User: The target is the minor tail protein from Caudoviricetes: MQTHAKHPADVRDLTFGFTKFLGRTGDSIASASFTADPGLTLGSNTHTLGVATVRVSGGAVDTDYRVTCSVTTSSGQIVNRSVIVQVRDL

The starting antibody Fv, numbered sequentially along each chain, is: VH: EVQLVESGGGLVQPGGSLRLSCAASGFTFYIYSMNWVRQAPGKGLEWVGQIKDKAYGGTTHYAESVKGRFTISRDDSKNSLYLQMNSLKTEDTAVYYCARLDQDIEADDYWGQGTTVTVSS VL: DIVMTQTPLSLSVTPGQPASISCKSSQSIEDILVLDKLNWVLQKPGQSPQRLIYEADTRDSGVPDRFSGSGSGTDFTLKISRVEAEDVGVYYCMQSYNNFTFGQGTKLEIK

Computed backbone of the complex, before any changes:
């Protein structure tokens, strides 16, 4: 399950995998970009050949936020994945 | 905690209309696609339709068996999902579940307890 | 519509024994990310449905290890390694590739 709970004060990394798709075609991640619903803060990000990671912080208690990873592959394809970050007073 | 509470079920004659409501709490309603799923007595689950969140255009989709007769809507300010059922048939008799199911975003599913609709003469 | 066909439709199992349920789709339900959009849902007696498995083989949070899913494309299987009393109910496969459709259900009973 790619639903992530965090305390408002937590600073966590979210990971997005694309390895099945990329492995089938012999492709790799060339760049990754991220967006989030208003209220959640996105920090630094990195990627490997098959995985992209973004740092998340903030958010209001009892609020859910969509985070979307948009990957451009070495062959020029653009693919997206989204997860939900649930901010709770843990 | 997540809660989905359906209401508005009852007895209605063929050709009649009924409006179901689903009150949601414990999650940020407007970012999720919402669904109606029904279960006829002694039968399996049947998807009725969905309404997508605004990021996906708020579009509605229906099973062929109800298309043109049923309308799904939502009111994000009230955390509510609705099902307007027109031209009801006896085969529409079922327990109707409000469900948070999303094919576009990976998220936990949640189901209400259901409300019963009986269509008979 | 994508038709989902389950076998068997009924299964009676001695506690502690394994169980296996098959689900076939009328067309491939693999998405553009090479993820099979096949879900397993359990409805226990008197309860609302609850998802156990998504993406063919991934367990939802809190689902015991004895449940496992497998398969790809059009052929999928749910296995329970050791059936327990609380596992009774009706199991549905459900595709989420193009809207949603359910299989007919498999009723699991304790013998």
């Amino acid at each position: 399950m790619q639903t992530h709970a965090k305390h408002p004060a937590d600073v966590r990394d979210l990971t997005f995998g694309f390895t099945k798709f990329l492995g089938r075609t012999g492709d790799s991640i060339a760049s990754a970009s991220f967006t989030a619903d208003p209220g959640l803060t996105l920090g630094s990000n990195t990627h490997t050949l098959g995985v992209a990671t973004v740092r998340v912080s903030g958010g209001a208690v009892d609020t859910d936020y969509r985070v979307t990873c948009s990957v451009t592959t070495s062959s020029g394809q653009i693919v997206n994945r989204s997860v939900i970050v649930q901010v709770r007073d843990l | 905690e997540v809660q989905l509470v359906e209401s508005g079920g009852g007895l209605v004659q063929p050709g009649g209309s009924l409006r179901l409501s689903c009150a949601a709490s414990g999650f940020t309603f407007y970012i999720y696609s919402m669904n109606w799923v029904r279960q006829a007595p002694g039968k399996g689950l049947e998807w009725v339709g969905q309404i997508k969140d605004k990021a996906y255009g708020g579009t509605t989709h229906y099973a062929e068996s109800v298309k043109g007769r049923f309308t799904i809507s939502r009111d994000d300010s009230k955390n509510s999902l609705y099902l307007q059922m027109n031209s009801l048939k006896t085969e529409d008799t079922a327990v109707y579940y409000c469900a948070r199911l999303d094919q576009d975003i990976e998220a936990d599913d949640y189901w209400g307890q259901g409300t019963t609709v009986t269509v008979s003469s | 519509d994508i038709v989902m066909t389950q076998t068997p439709l009924s299964l009676s199992v001695t506690p502690g024994q394994p169980a296996s349920i098959s689900c076939k789709s009328s067309q491939s339900i693999e998405d553009i990310l090479v993820l099979d959009k096949l879900n397993w849902v359990l409805q226990k007696p008197g309860q609302s449905p609850q998802r156990l498995i998504y993406e063919a083989d991934t367990r939802d949070s809190g689902v015991p290890d004895r449940f496992s899913g497998s398969g790809s494309g059009t052929d999928f299987t749910l296995k329970i390694s050791r059936v327990e009393a609380e596992d009774v109910g009706v199991y549905y496969c459900m595709q989420s590739y193009n809207n949603f459709t359910f299989g007919q259900g498999t009723k699991l009973e304790i013998k």

Advisor: Every structure and outcome discussed here is a model's prediction, plausible but untested by experiment.

User: What happens with VH D108E + VL D60W?

Advisor: VH Asp108 in CDR-H3 grazes target Thr3, while VL Asp60 in CDR-L2 has no consistent contact. The calculation strongly disfavors this mutant, so the starting design remains the parent sequence. The complex cannot be modelled reliably, and neither mutation can be singled out.

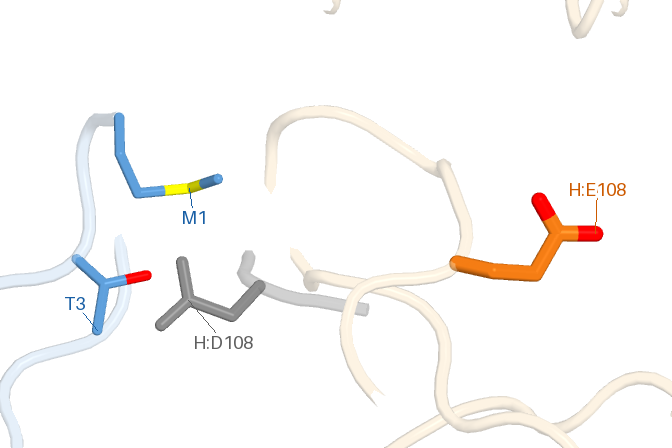
VH D108E laid onto the parent's pose near target Met1 and Thr3, with the old side chain gray, the new one orange and target residues blue. Throughout, dashed lines are the polar contacts of just the one model drawn; a bond that most other predictions lack is treated as absent in the text.

User: What about VL I32E?

Advisor: This CDR-L1 isoleucine only brushes target Phe21. Predicted binding is stronger, and the mutation joins the parent sequence. Glutamate is just as marginal against Phe21, so the benefit may be indirect: VH Ile31 now meets target Ile84, and the backbones of VH Gly26 and Glu106 gain hydrogen bonds to target Arg88 and Ser82, respectively.

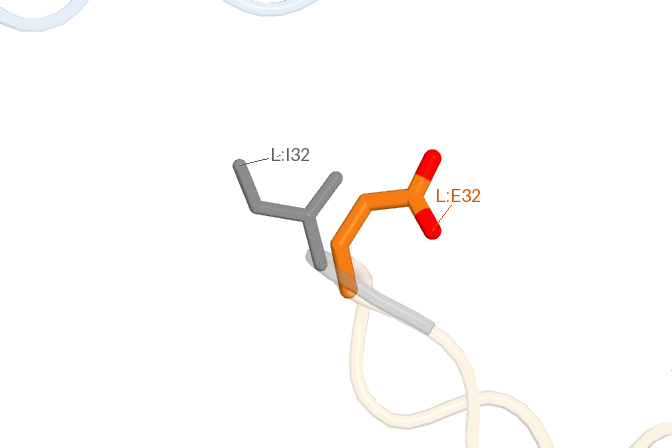
VL I32E, with no target residue near enough to draw.

User: And VH E106I+D108Y?

Advisor: In CDR-H3, Glu106 forms a salt bridge with target Arg81, touches Gln2 and Val83, and pairs its backbone with Ser82 and Ile84. VH Asp108 hydrogen-bonds to target Thr3. Predicted binding is much weaker, and the pair is dropped. No dependable pose emerges. Two polar contacts are at stake, but their importance cannot be separated here.

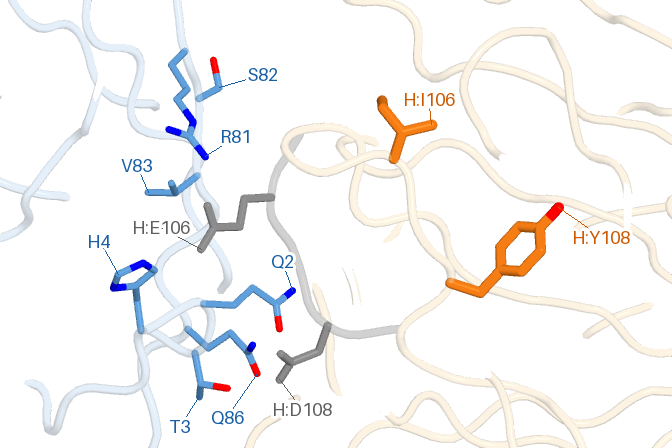
VH E106I+D108Y overlaid on the parent's pose, with target Gln2, Thr3, His4, Arg81, Ser82, Val83 and Gln86.

User: How does VH L101M + VL S61M fare?

Advisor: Neither Leu101 in CDR-H3 nor Ser61 in CDR-L2 holds a lasting target contact. The calculation favors the mutant, and both mutations carry forward. VH Met101 still has no steady partner, whereas VL Met61 reaches target Met1 and Gln2. That added packing may outweigh the loss of VH Gly26's bond to target Arg88, although either mutation could be responsible.

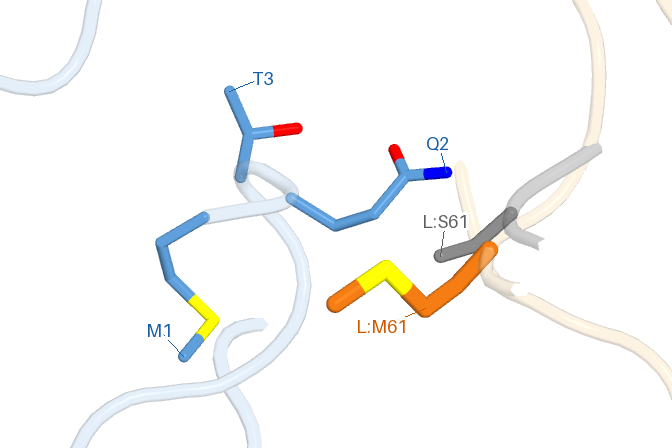
VL S61M beside target Met1, Gln2 and Thr3.

User: What does VL V34A do?

Advisor: Val34 in CDR-L1 rests against target Lys20, Phe21 and Arg24, all in a helix. Predicted binding is weaker, so valine stays. Alanine reaches the same residues but probably covers them less fully. Elsewhere, VL Tyr54 gains a hydrogen bond to target Met1, while VH Asp108 loses one to target Gln86 and VL Met61 leaves target Gln2.

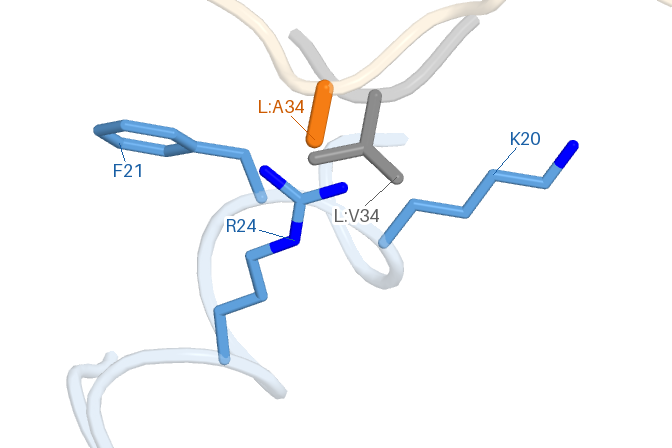
VL V34A with target Lys20, Phe21 and Arg24.

User: What comes of VL D57E+T58E?

Advisor: In CDR-L2, Asp57 hardly reaches target Lys20, and Thr58 has no regular contact. This mutant is favored by the calculation and becomes the parent sequence. VL Glu57 forms a salt bridge with Lys20, plausibly because its extra methylene closes the distance. VL Glu58 stays unengaged, but may contribute, as may shifted contacts around target Met1 and Gln2.

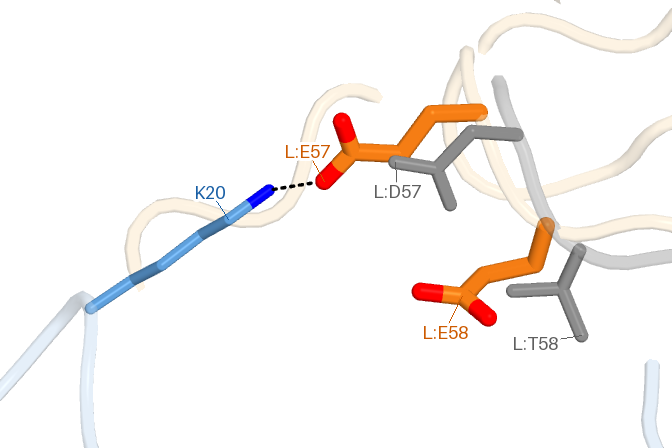
VL D57E+T58E with target Lys20.

User: How about VH T28K+A55I+E106K + VL L35Y?

Advisor: VH Thr28 packs against and hydrogen-bonds with target Asp64, and VH Glu106 engages target Met1, Gln2 and the Arg81–Ile84 strand. VH Ala55 skims target Arg66, as VL Leu35 does target Lys20 and Arg81. The calculation heavily disfavors the combination, and the parent sequence stands. There is no trustworthy pose to inspect. A lysine near Arg81 could be repelled, but any of these mutations might be at fault.

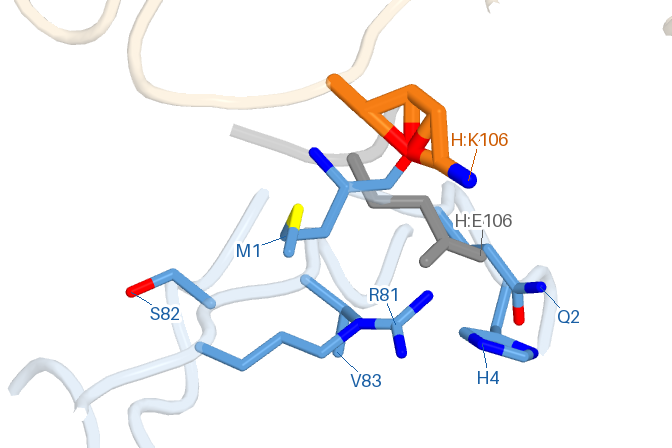
VH E106K with target Met1, Gln2, His4, Arg81, Ser82 and Val83.

User: And VH I105A + VL V34A?

Advisor: Ile105 in CDR-H3 lies against target Arg66, Ser82, Val83 and Ile84, and VL Val34 sits on the helix. Predicted binding is essentially unchanged, and neither mutation is kept. VH Ala105 retains target Ser82 and Ile84, and VL Ala34 retains target Lys20 and Arg24, while VL Leu33 picks up target Phe18. Since V34A alone was disfavored, either I105A or the newer parent sequence may offset its cost.

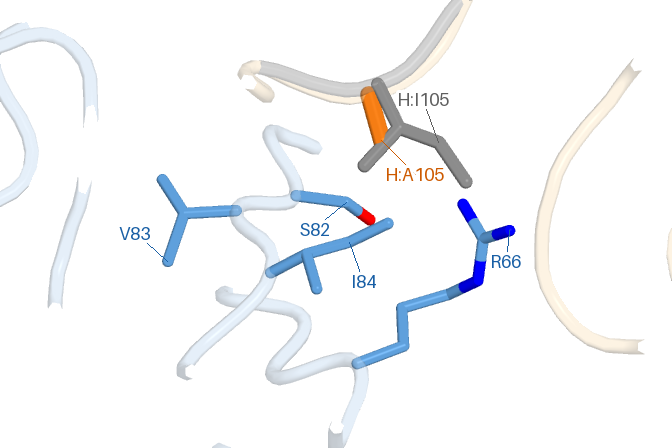
VH I105A with target Arg66, Ser82, Val83 and Ile84.

User: What happens with VH A55R+D102E+I105A+E106Q?

Advisor: Ala55 in CDR-H2 grazes target Arg66, and Asp102 in CDR-H3 has no stable contact. VH Ile105 and Glu106 line the target strand, with Glu106 paired to Arg81. Predicted binding is stronger, making this the parent sequence.

VH Arg55 forms a salt bridge with target Asp37, despite lying near the like-charged Arg66. VH Glu102 replaces VH Asp53 as Arg66's salt-bridge partner, and VH Tyr56 settles against that arginine. VH Ala105 still touches the strand, and Gln106 keeps the backbone pairing without the Arg81 bridge. The new charge pairs may explain the gain, though none is tested alone.

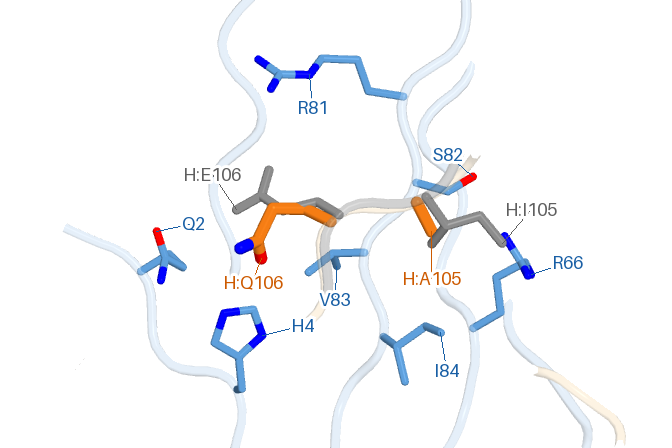
VH I105A+E106Q with target Gln2, His4, Arg66 and Arg81 through Ile84.

User: What about VL E30W?

Advisor: Glu30 in CDR-L1 makes a salt bridge with target Arg24. The mutant is disfavored by the calculation, so glutamate remains. Tryptophan leans on Arg24, apparently an inadequate substitute for an opposite charge. VH Tyr56 and Ala105 also lose their packing with target Arg66 and Val83, respectively.

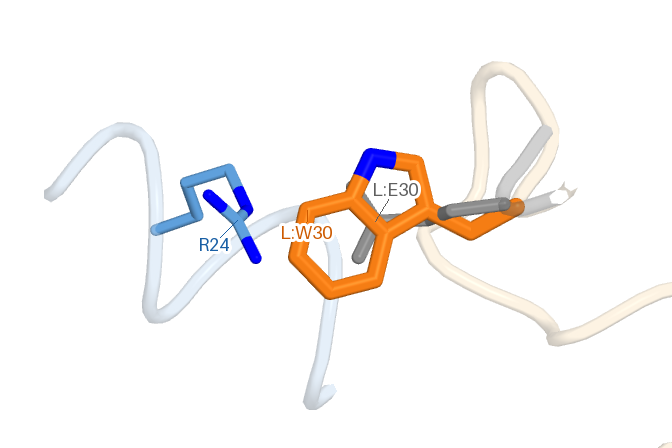
VL E30W beside target Arg24.

User: How does VH G57S+A105E+Q106I + VL V34A compare?

Advisor: Gly57 in CDR-H2 has no persistent contact, VH Ala105 and Gln106 follow the target strand, and VL Val34 covers the helix. Predicted binding is weaker, and nothing carries forward. VH Ser57 remains unengaged and Ile106 preserves the backbone pairing. VH Glu105 bridges to target Arg66, but VH Glu102 and Arg55 lose their salt bridges, and VL Ala34 holds only target Lys20. Competition for Arg66 and thinner helix packing are both plausible causes.

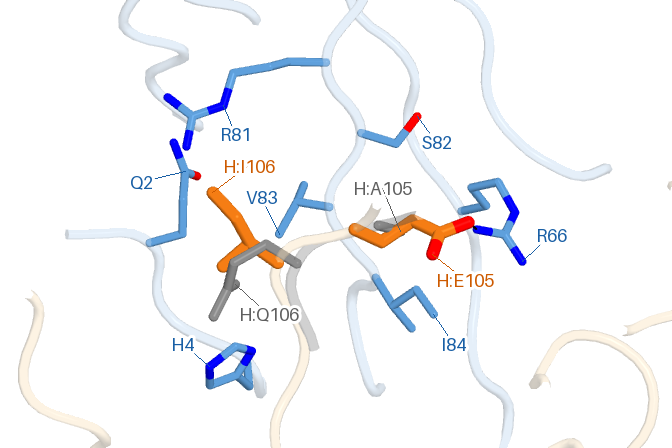
VH A105E+Q106I with target Gln2, His4, Arg66 and Arg81 through Ile84.

User: And VH Q106I alone?

Advisor: Gln106 touches target Gln2 and Val83 and shares backbone hydrogen bonds with Ser82 and Ile84. The calculation shows no clear preference, so glutamine stays. Isoleucine packs against Ser82 and Ile84 and keeps the Ile84 backbone bond, although VH Glu102 loses its salt bridge and Ala105 some packing. This position may depend more on its backbone than on a particular side chain.

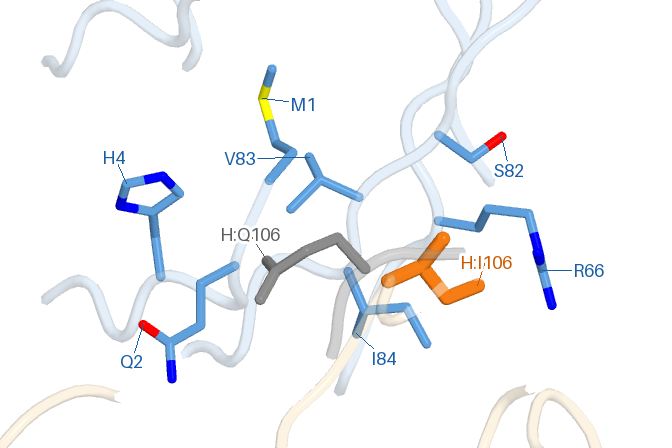
VH Q106I with target Met1, Gln2, His4, Arg66 and Ser82 through Ile84.

User: What does VH T28H+I31E+D108Y + VL Y54T do?

Advisor: In CDR-H1, Thr28 bonds to target Asp64, while Ile31 covers Asp64, Tyr65 and Ile84 and bonds through its backbone to Arg66. VH Asp108 hydrogen-bonds to target Gln86, and VL framework Tyr54 to target Gln2. Predicted binding is far weaker, leaving the parent sequence in place. The antibody cannot be placed with confidence. Bringing a glutamate near Asp64 while disturbing several hydrogen bonds is a possible explanation.

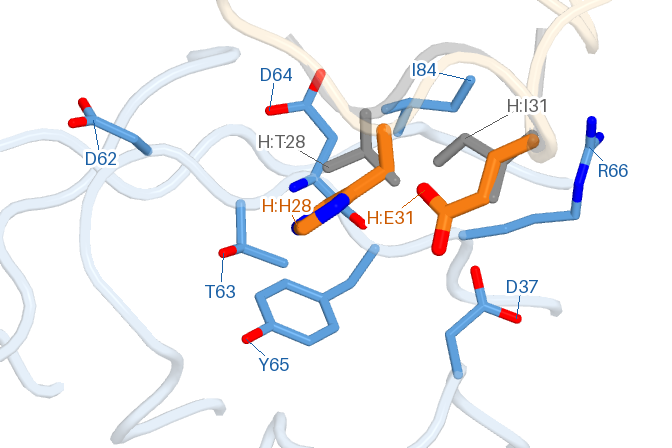
VH T28H+I31E overlaid on the parent's pose, with target Asp37, Asp62 through Arg66, and Ile84.

User: How about VL E30Y+M61Y?

Advisor: VL Glu30 pairs with target Arg24, and Met61 by now only brushes target Gln2. The calculation strongly disfavors this mutant, and it is set aside. VL Tyr61 packs against target Met1 and bonds to its backbone, but Tyr30 scarcely reaches Arg24, and VH Tyr32 loses its bond to target Gln86. As with E30W, the missing salt bridge probably matters, though M61Y may add to the cost.

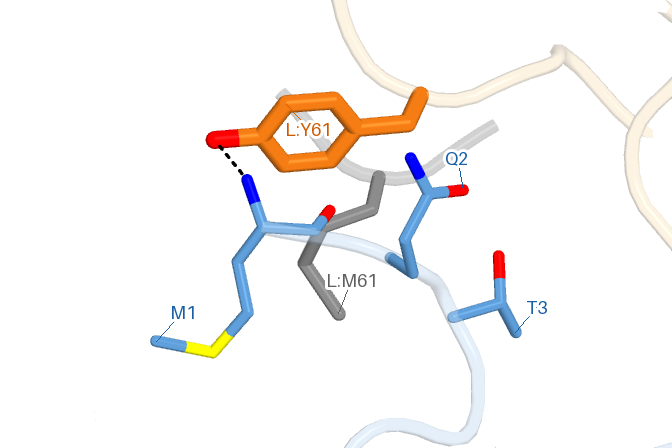
VL M61Y with target Met1, Gln2 and Thr3.

User: And VH T28H+R100S?

Advisor: VH Thr28 packs against and bonds with target Asp64, while Arg100 in CDR-H3 lightly touches target Gln86. Predicted binding is much weaker, so the parent sequence is retained. VH His28 keeps the Asp64 interactions and adds target Thr63. VH Ser100 has no steady contact, and VH Tyr110 gains a bond to Gln86. These contacts do not explain so large a drop.

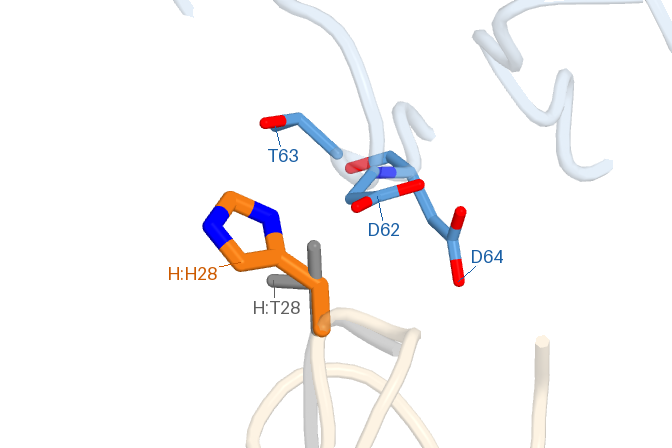
VH T28H with target Asp62, Thr63 and Asp64.

User: Which design comes out best overall?

Advisor: It combines VH A55R+L101M+D102E+I105A+E106Q with VL I32E+D57E+T58E+S61M. Its interface is confidently modelled, and predicted binding is much stronger than at the start.

Its sequence is: VH: EVQLVESGGGLVQPGGSLRLSCAASGFTFYIYSMNWVRQAPGKGLEWVGQIKDKRYGGTTHYAESVKGRFTISRDDSKNSLYLQMNSLKTEDTAVYYCARMEQDAQADDYWGQGTTVTVSS VL: DIVMTQTPLSLSVTPGQPASISCKSSQSIEDELVLDKLNWVLQKPGQSPQRLIYEAEERDMGVPDRFSGSGSGTDFTLKISRVEAEDVGVYYCMQSYNNFTFGQGTKLEIK

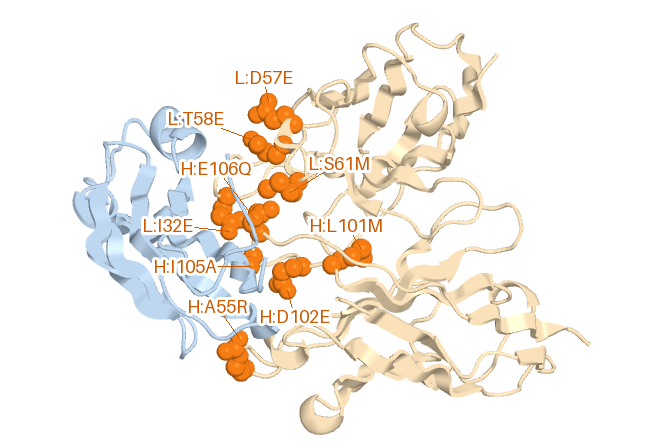
The final complex, with the target pale blue, the antibody pale orange and side chains that differ from the start as orange spheres.

User: What does this target want from a binder?

Advisor: The predictions favor backbone pairing and nonpolar packing, surrounded by complementary charges. VH position 106 pairs with the target's Ser82–Ile84 strand and accepts glutamine or isoleucine, while alanine suffices at VH 105. VH Thr28, Ile31 and Tyr32 supply hydrogen bonds and packing around target Asp64, and hydrophobic VL Leu33 and Val34 cover target Phe21.

The favored design places glutamates at VL 30, 55 and 57 against target Arg24, Arg81 and Lys20, respectively. VH Glu102 meets target Arg66, and VH Arg55 meets target Asp37. VH Asp108 and VL Tyr54 offer hydrogen bonds to target Gln86 and Gln2.

The calculation argues most directly against an aromatic residue at VL 30 and against shrinking VL Val34. Replacing VH Thr28, Ile31, Arg100 or Asp108, or putting lysine at VH 106, also calls for caution, although those large predicted losses all come from combined mutations.